The site on the bacterial divalent-cation tolerance protein CutA posed a problem of mixed chemistry. Acidic side chains lay among methionine, proline and aromatic rings, on a surface made of helices, strands and loops. A binder had to cover the nonpolar patches while finding partners for any polar groups it shielded from water.

Target sequence: MSNNTDQLVEEGVLLVLVTCPMDQSEGIASSLLESKLAVCINIIPRVKSFYRWQGKVQQDNESLMLIKCSSDNYRALEESILDMHPYELPEIITVSVSGGLSDYLNWVLHPDKNKSE

Starting nanobody sequence: QVQLQESGGGLVQPGGSLRLSCAASGFTFSDYQMSWVRQAPGEGREWVSYISRKFGLYYYARSVKGRFTIARDNVKNTLYLLMDSLKSDDTAVYYCARMIRAGIKRESSYHWGQGTQVTVSS

Backbone model:
Amino acid sequence: MSNNTDQLVEEGVLLVLVTCPMDQSEGIASSLLESKLAVCINIIPRVKSFYRWQGKVQQDNESLMLIKCSSDNYRALEESILDMHPYELPEIITVSVSGGLSDYLNWVLHPDKNKSE
Amino acid sequence: QVQLQESGGGLVQPGGSLRLSCAASGFTFSDYQMSWVRQAPGEGREWVSYISRKFGLYYYARSVKGRFTIARDNVKNTLYLLMDSLKSDDTAVYYCARMIRAGIKRESSYHWGQGTQVTVSS
Repeated sequence: MSNNTDQLVEEGVLLVLVTCPMDQSEGIASSLLESKLAVCINIIPRVKSFYRWQGKVQQDNESLMLIKCSSDNYRALEESILDMHPYELPEIITVSVSGGLSDYLNWVLHPDKNKSE
Repeated sequence: QVQLQESGGGLVQPGGSLRLSCAASGFTFSDYQMSWVRQAPGEGREWVSYISRKFGLYYYARSVKGRFTIARDNVKNTLYLLMDSLKSDDTAVYYCARMIRAGIKRESSYHWGQGTQVTVSS
């Protein structure tokens, strides 16, 4: 058997973008990391959100979470965000990571492997 | 009408334990993240812990992590805070809180209970 089979079936890295109330972003991030559904989360505070709702332009201040996970974990991650998030319809969107530092991406895909094994 | 009623506070010596309860009514309890918030005399409110709707995901402030345990019973519509190894710094009024549902994407306000006093004698 060759290592090429693992490459053909390996999941990719997703960047998951989630907005949330500023006073809950650290708690949501900590919970997702402790449950091992995400590997790394950056929080950008004081993001201004502009959107149309019921015919009016609305404005909010929020935090933006930049969540890195494997595509295999995404469904479980989404369910946990929906369970934890205070909004009725949270913003959750994904971007496929097309490349990057290979050791970092491999860490995202396999964070619990002992010491680069 | 949304009601949150805390109980279980009291006077306790350092190192002691208390169990707080919050009875919830007037809404579908299992649809909401629930929180414990405390306010010490002369200080602002501090988020102590919160728990997800159904999957038991939780958060604890660093000051209480390892000593406090949040739990919920969605059948009894009750939120709990189990407090162990209490310190004088834990003296505060403890509030049960739920976010106000006010449309899509806009939540920064909470329904609060009346609070229950916890006093750790020094």

Residues were numbered sequentially along each chain, without an antibody numbering scheme. However plausible, all structures and binding effects here were computed, not measured. Each variant was made from, and compared with, the best design so far, called the baseline.

The first variant, S52W/M99H, changed two of the binder's loops. In CDR2, Ser52 had hydrogen-bonded to target Asp83 and lain against Met84; in CDR3, Met99 had touched target Pro86. The predicted effect on binding, judged against the baseline, was a reduction. No reliable pose emerged. Tryptophan may have been too bulky for the serine's place, but the two mutations could not be separated.

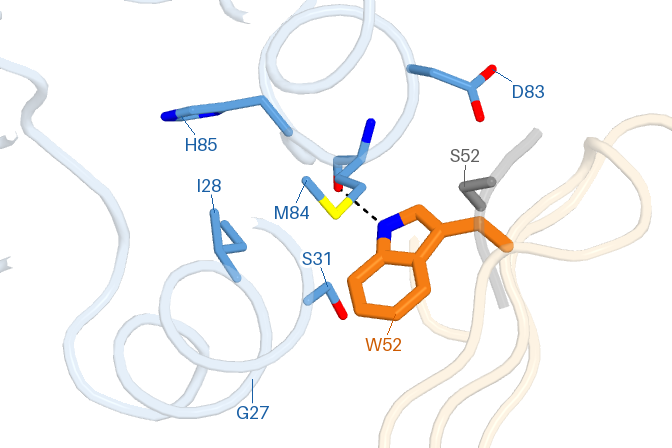
S52W near target Asp83, Met84 and His85, with the old side chain gray, the new one orange and target residues blue. The close-ups each come from a single predicted structure, whose polar contacts are dashed; the text goes by what most predictions agree on, which may be fewer bonds.

F55V/L57N altered CDR2, where Phe55 had rested on target Glu79 and Asp83, and Leu57 on Ser80 and Met84 of the same helix. If tested, this variant was expected to come out behind the baseline. Its placement was uncertain, although a smaller side chain at one position and a polar one at the other plausibly covered the helix less well.

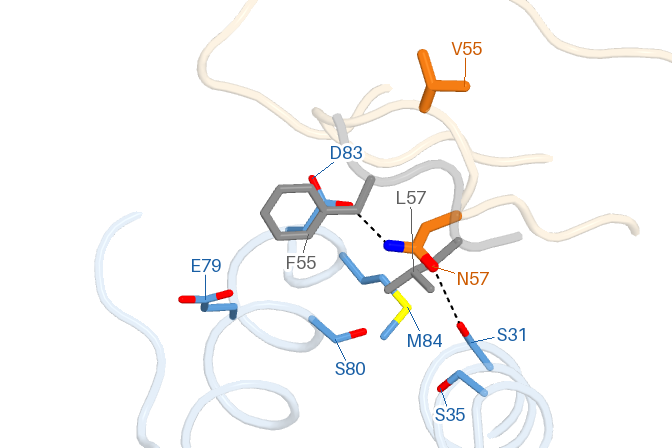
F55V/L57N with target Glu79, Ser80, Asp83 and Met84.

Q33T/I104T replaced a CDR1 glutamine that had hydrogen-bonded to target Gln24 and the Met84 backbone, and a CDR3 isoleucine that had touched target Trp53 and Leu89. As a result, predicted affinity was lost. The complex could not be modelled with confidence, so shorter polar reach and reduced hydrophobic contact both remained possible causes.

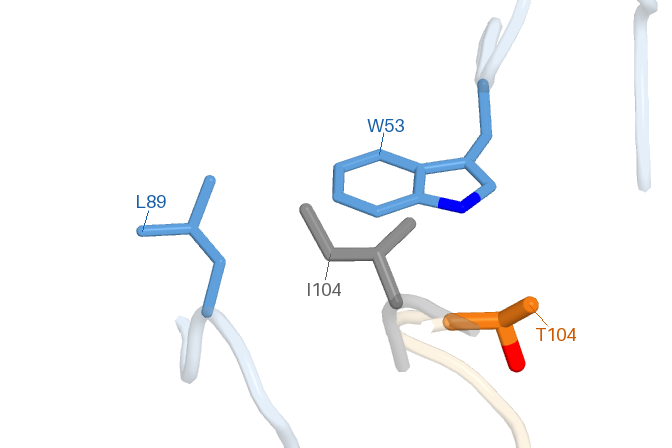
I104T with target Trp53 and Leu89.

L57G/M99L was considered next. Binder Leu57 had covered target Ser80 and Met84, while binder Met99 had met target Pro86. Relative to the baseline, computed affinity was lowered, and the starting design was retained. No dependable geometry was obtained. Glycine may have exposed the helix and loosened CDR2, though the branched leucine could also have fitted poorly.

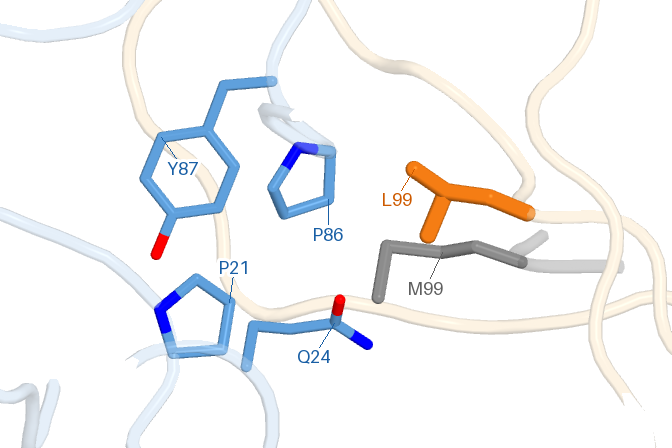
M99L with target Pro21, Gln24, Pro86 and Tyr87.

R101K/S108P lay within CDR3, where Arg101 had leaned on target Glu88 and Ser108 had made no lasting contact. The prediction was that these mutations would make binding stronger, and both were carried forward. Lys101 hydrogen-bonded to the backbone of target Leu82 and His85 and lay along Pro86, Tyr87 and Glu88. Binder Pro108 touched target Pro86, and binder Gly103 gained a backbone hydrogen bond with target Glu88. The lysine's amine probably suited the carbonyls at the helix end, and proline may have stiffened the loop, but neither was tested alone.

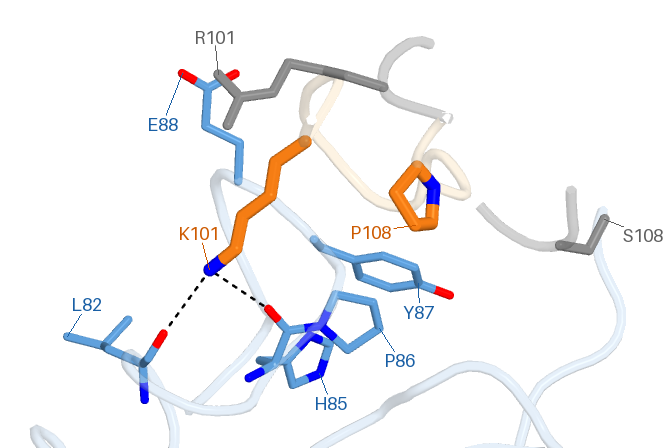
R101K/S108P with target Leu82, His85, Pro86, Tyr87 and Glu88.

In F55L/K105R, the outgoing phenylalanine had covered target Glu79, Ser80 and Asp83. The CDR3 lysine had formed salt bridges with target Glu62 and Glu91, hydrogen-bonded to Thr19, and touched Tyr51 and Tyr87. Modelling suggested that the pair might render the binder less potent than the baseline. Arg105 kept the lysine's contacts, whereas Leu55 retained only those with target Asp83. Reduced helix coverage was a likely cause, although a cost from the larger arginine was not excluded.

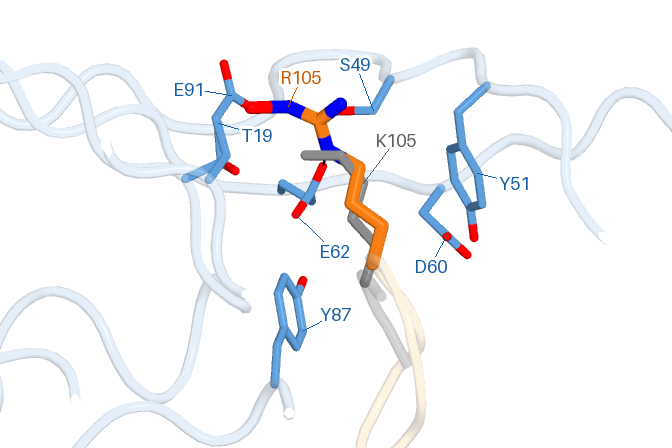
K105R with target Thr19, Tyr51, Glu62, Tyr87 and Glu91.

K54H changed a CDR2 lysine that had lain against target Asp83 and bonded to it through the main chain. Judged against the baseline, the computed effect was a reduction in binding. His54 kept the hydrogen bond but lost the packing, and binder Lys101 lost its bond to the target Leu82 backbone. A flexible cation probably suited this acidic patch better than a mostly neutral ring.

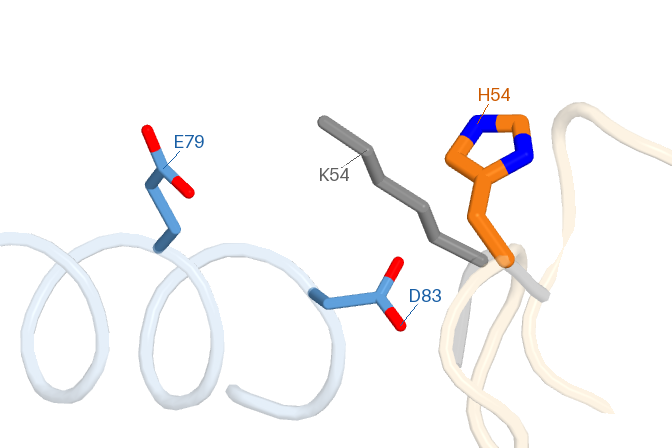
K54H with target Glu79 and Asp83.

S52R/K105F removed both the serine bonded to target Asp83 and the lysine paired with target Glu62 and Glu91. In a test, it would be expected to fall far behind the baseline. No trustworthy pose was found. Phenylalanine could not form the salt bridges, and arginine may have crowded the helix, but their shares of the loss were unknown.

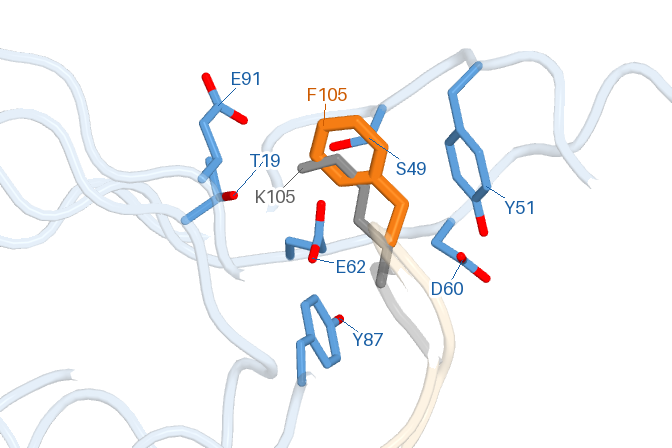
K105F with target Thr19, Tyr51, Glu62, Tyr87 and Glu91.

S52G deleted only the serine side chain, which had bonded to target Asp83 and touched Met84. As a result, modelled affinity was lost. Gly52 merely grazed Asp83, and binder Phe55 lost its packing against target Glu79 and Ser80 and its backbone bond to Asp83. Binder Arg53 gained a salt bridge with that aspartate, apparently without making up the difference. The serine thus seemed to help position the surrounding loop.

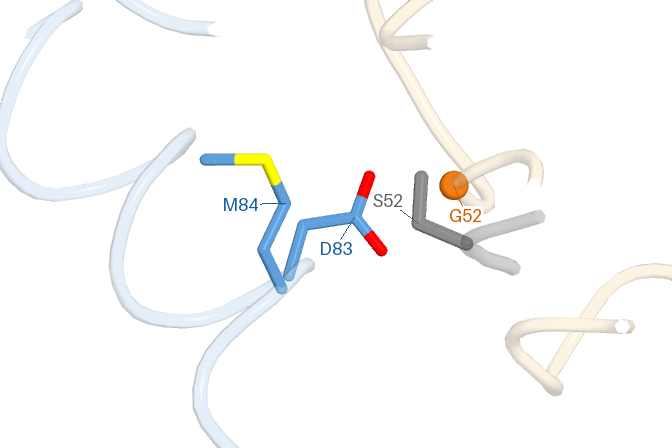
S52G with target Asp83 and Met84.

G103E was then considered, at a CDR3 glycine whose backbone had paired with that of target Glu88. Relative to the baseline, predicted affinity was raised, and the mutation was kept. Glu103 preserved that bond, added another to the target Leu89 backbone and rested against Trp53. Binder Ala102 gained a backbone bond with target Pro86, although binder Ile104 lost touch with target Leu89. The benefit probably came from packing and main-chain pairing, since the new charge formed no salt bridge.

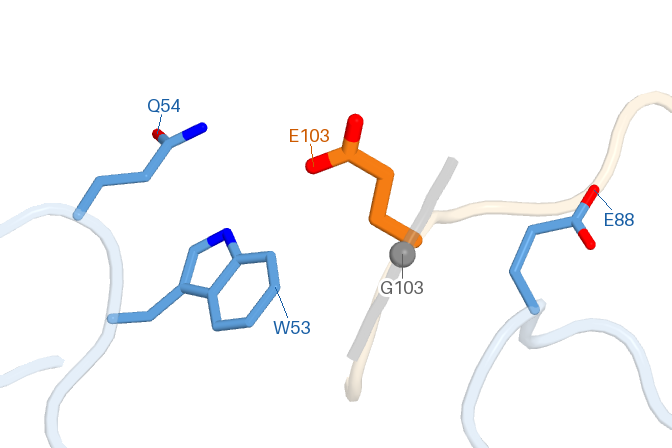
G103E with target Trp53, Gln54 and Glu88.

R106F replaced a CDR3 arginine that had hydrogen-bonded to target Gln58. On this prediction, the mutation would leave binding about the same, and it was not adopted. Phe106 lay against target Trp53 and Gln58, and binder Lys105 gained a backbone bond to target Tyr87. These contacts may have roughly repaid the lost hydrogen bond.

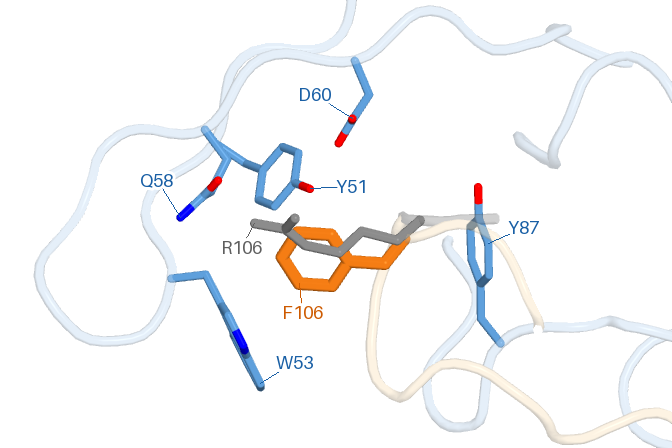
R106F with target Tyr51, Trp53, Gln58 and Asp60.

I104M/Y110S changed CDR3 where Ile104 had touched target Trp53 and Tyr110 had hydrogen-bonded to target Gln24. The computation indicated that this might render the binder far less potent than the baseline. Met104 still reached Trp53, but Ser110 had no persistent partner, and binder Met99 lost contact with target Pro86. The contacts pointed toward the tyrosine, though this pair alone could not establish that.

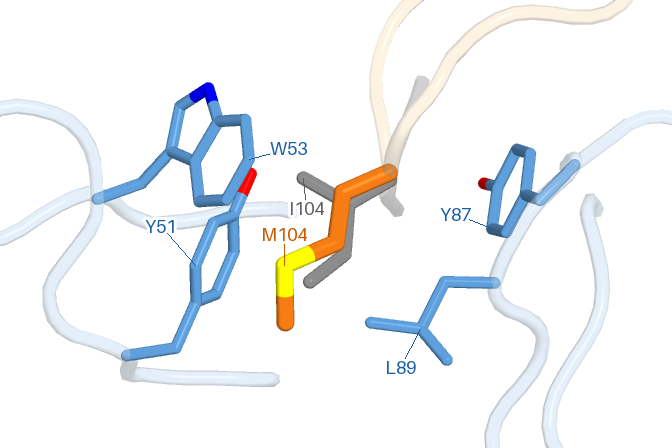
I104M with target Tyr51, Trp53, Tyr87 and Leu89.

Y110T changed only that tyrosine, the partner of target Gln24. Its predicted effect, judged against the baseline, was a large reduction in binding. Thr110 made no stable contact, and binder Met99 again parted from target Pro86. Both short hydroxyl residues had now given the same pattern, suggesting that the ring supplied reach and also supported Met99.

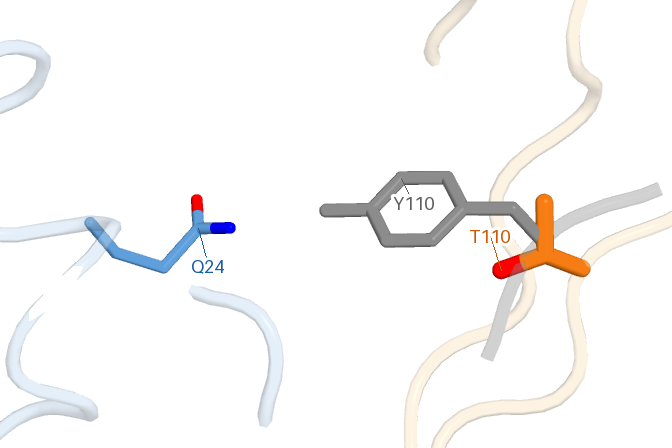
Y110T with target Gln24.

Y50L/S52P lay in CDR2. Tyr50 had no consistent target contact in this baseline, while Ser52 still bonded to target Asp83. If tested, the variant was expected to trail the baseline by a wide margin. Its binding geometry was unresolved. Proline lacked the hydroxyl and may have distorted the loop, but a structural role for Tyr50 was also possible.

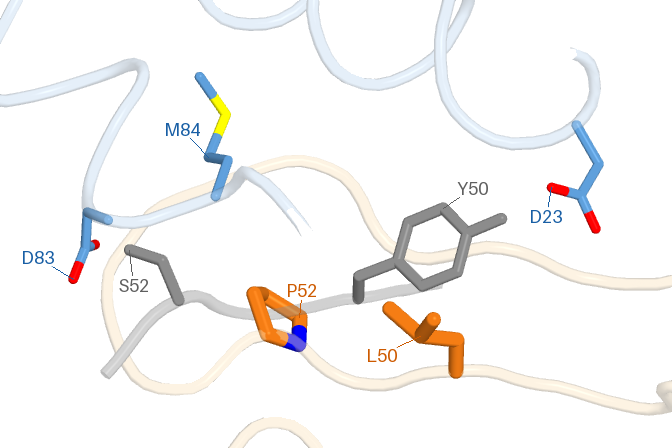
Y50L/S52P with target Asp23, Asp83 and Met84.

Q33N/R106G shortened a glutamine that by then only brushed target Gln24, Asp83 and Met84, and removed the arginine bonded to target Gln58. As a result, a large amount of predicted affinity was gained, and the variant became the baseline. Asn33 hydrogen-bonded to the target Asp83 backbone, while Gly106 made only glancing contacts. Binder Tyr50 gained a bond to the target Met84 backbone, and the backbone of binder Tyr58 bonded to target Ser31. The shorter amide may have seated the binder more closely, and glycine may have relaxed CDR3, but neither mutation could be credited alone.

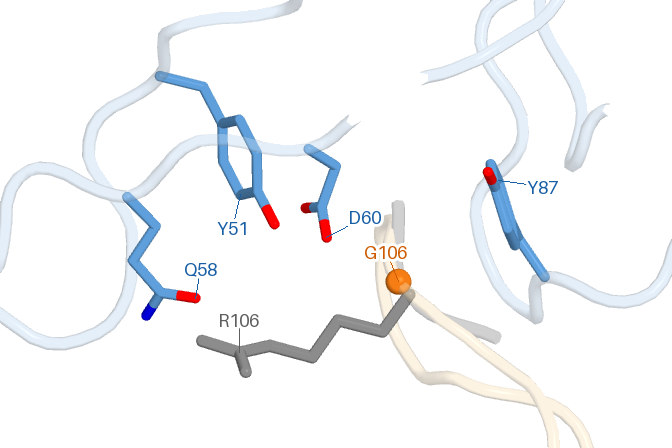
R106G with target Tyr51, Gln58, Asp60 and Tyr87.

S52A was then considered, removing just the hydroxyl from the serine that had bonded to target Asp83 and touched Met84. Relative to the baseline, computed affinity was greatly lowered, and serine was retained. Ala52 still touched both residues but could not make the hydrogen bond, and binder Phe55 lost contact with target Ser80. Together with S52G, this implied that small size was insufficient without the hydroxyl.

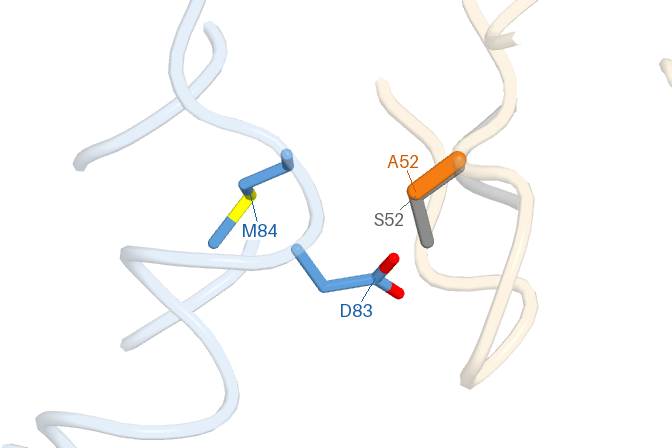
S52A with target Asp83 and Met84.

The best design overall carried Q33N/R101K/G103E/R106G/S108P. It ranked far above the start in predicted binding, with a confidently modelled interface.

Final sequence: QVQLQESGGGLVQPGGSLRLSCAASGFTFSDYNMSWVRQAPGEGREWVSYISRKFGLYYYARSVKGRFTIARDNVKNTLYLLMDSLKSDDTAVYYCARMIKAEIKGEPSYHWGQGTQVTVSS

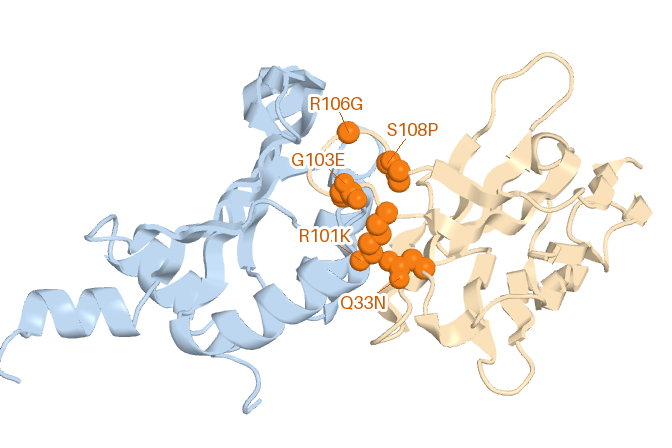
The whole final complex, with the target pale blue, the binder pale orange and side chains that differ from the start as orange spheres.

Along the target helix bearing Asp83 and Met84, the predictions favored a small hydrogen-bond donor, binder Ser52, accompanied by cationic Lys54 and hydrophobic Phe55 and Leu57, although the latter two were changed only in pairs. Along the adjoining target loop, they favored bonds to the backbone, supplied by the side chain of binder Lys101 and the main chain of Ala102 and Glu103. Binder Lys105 provided a cation for target Glu62 and Glu91, Ile104 a nonpolar surface for target Trp53 and Leu89, and Tyr110 a long aromatic partner for target Gln24. Asn33 with Gly106, like Lys101 with Pro108, was supported only as a pair. The predictions argued against replacing Ser52, shortening Tyr110 or placing histidine at position 54, and against combinations that thinned the hydrophobic cover of the helix or removed the charge at position 105.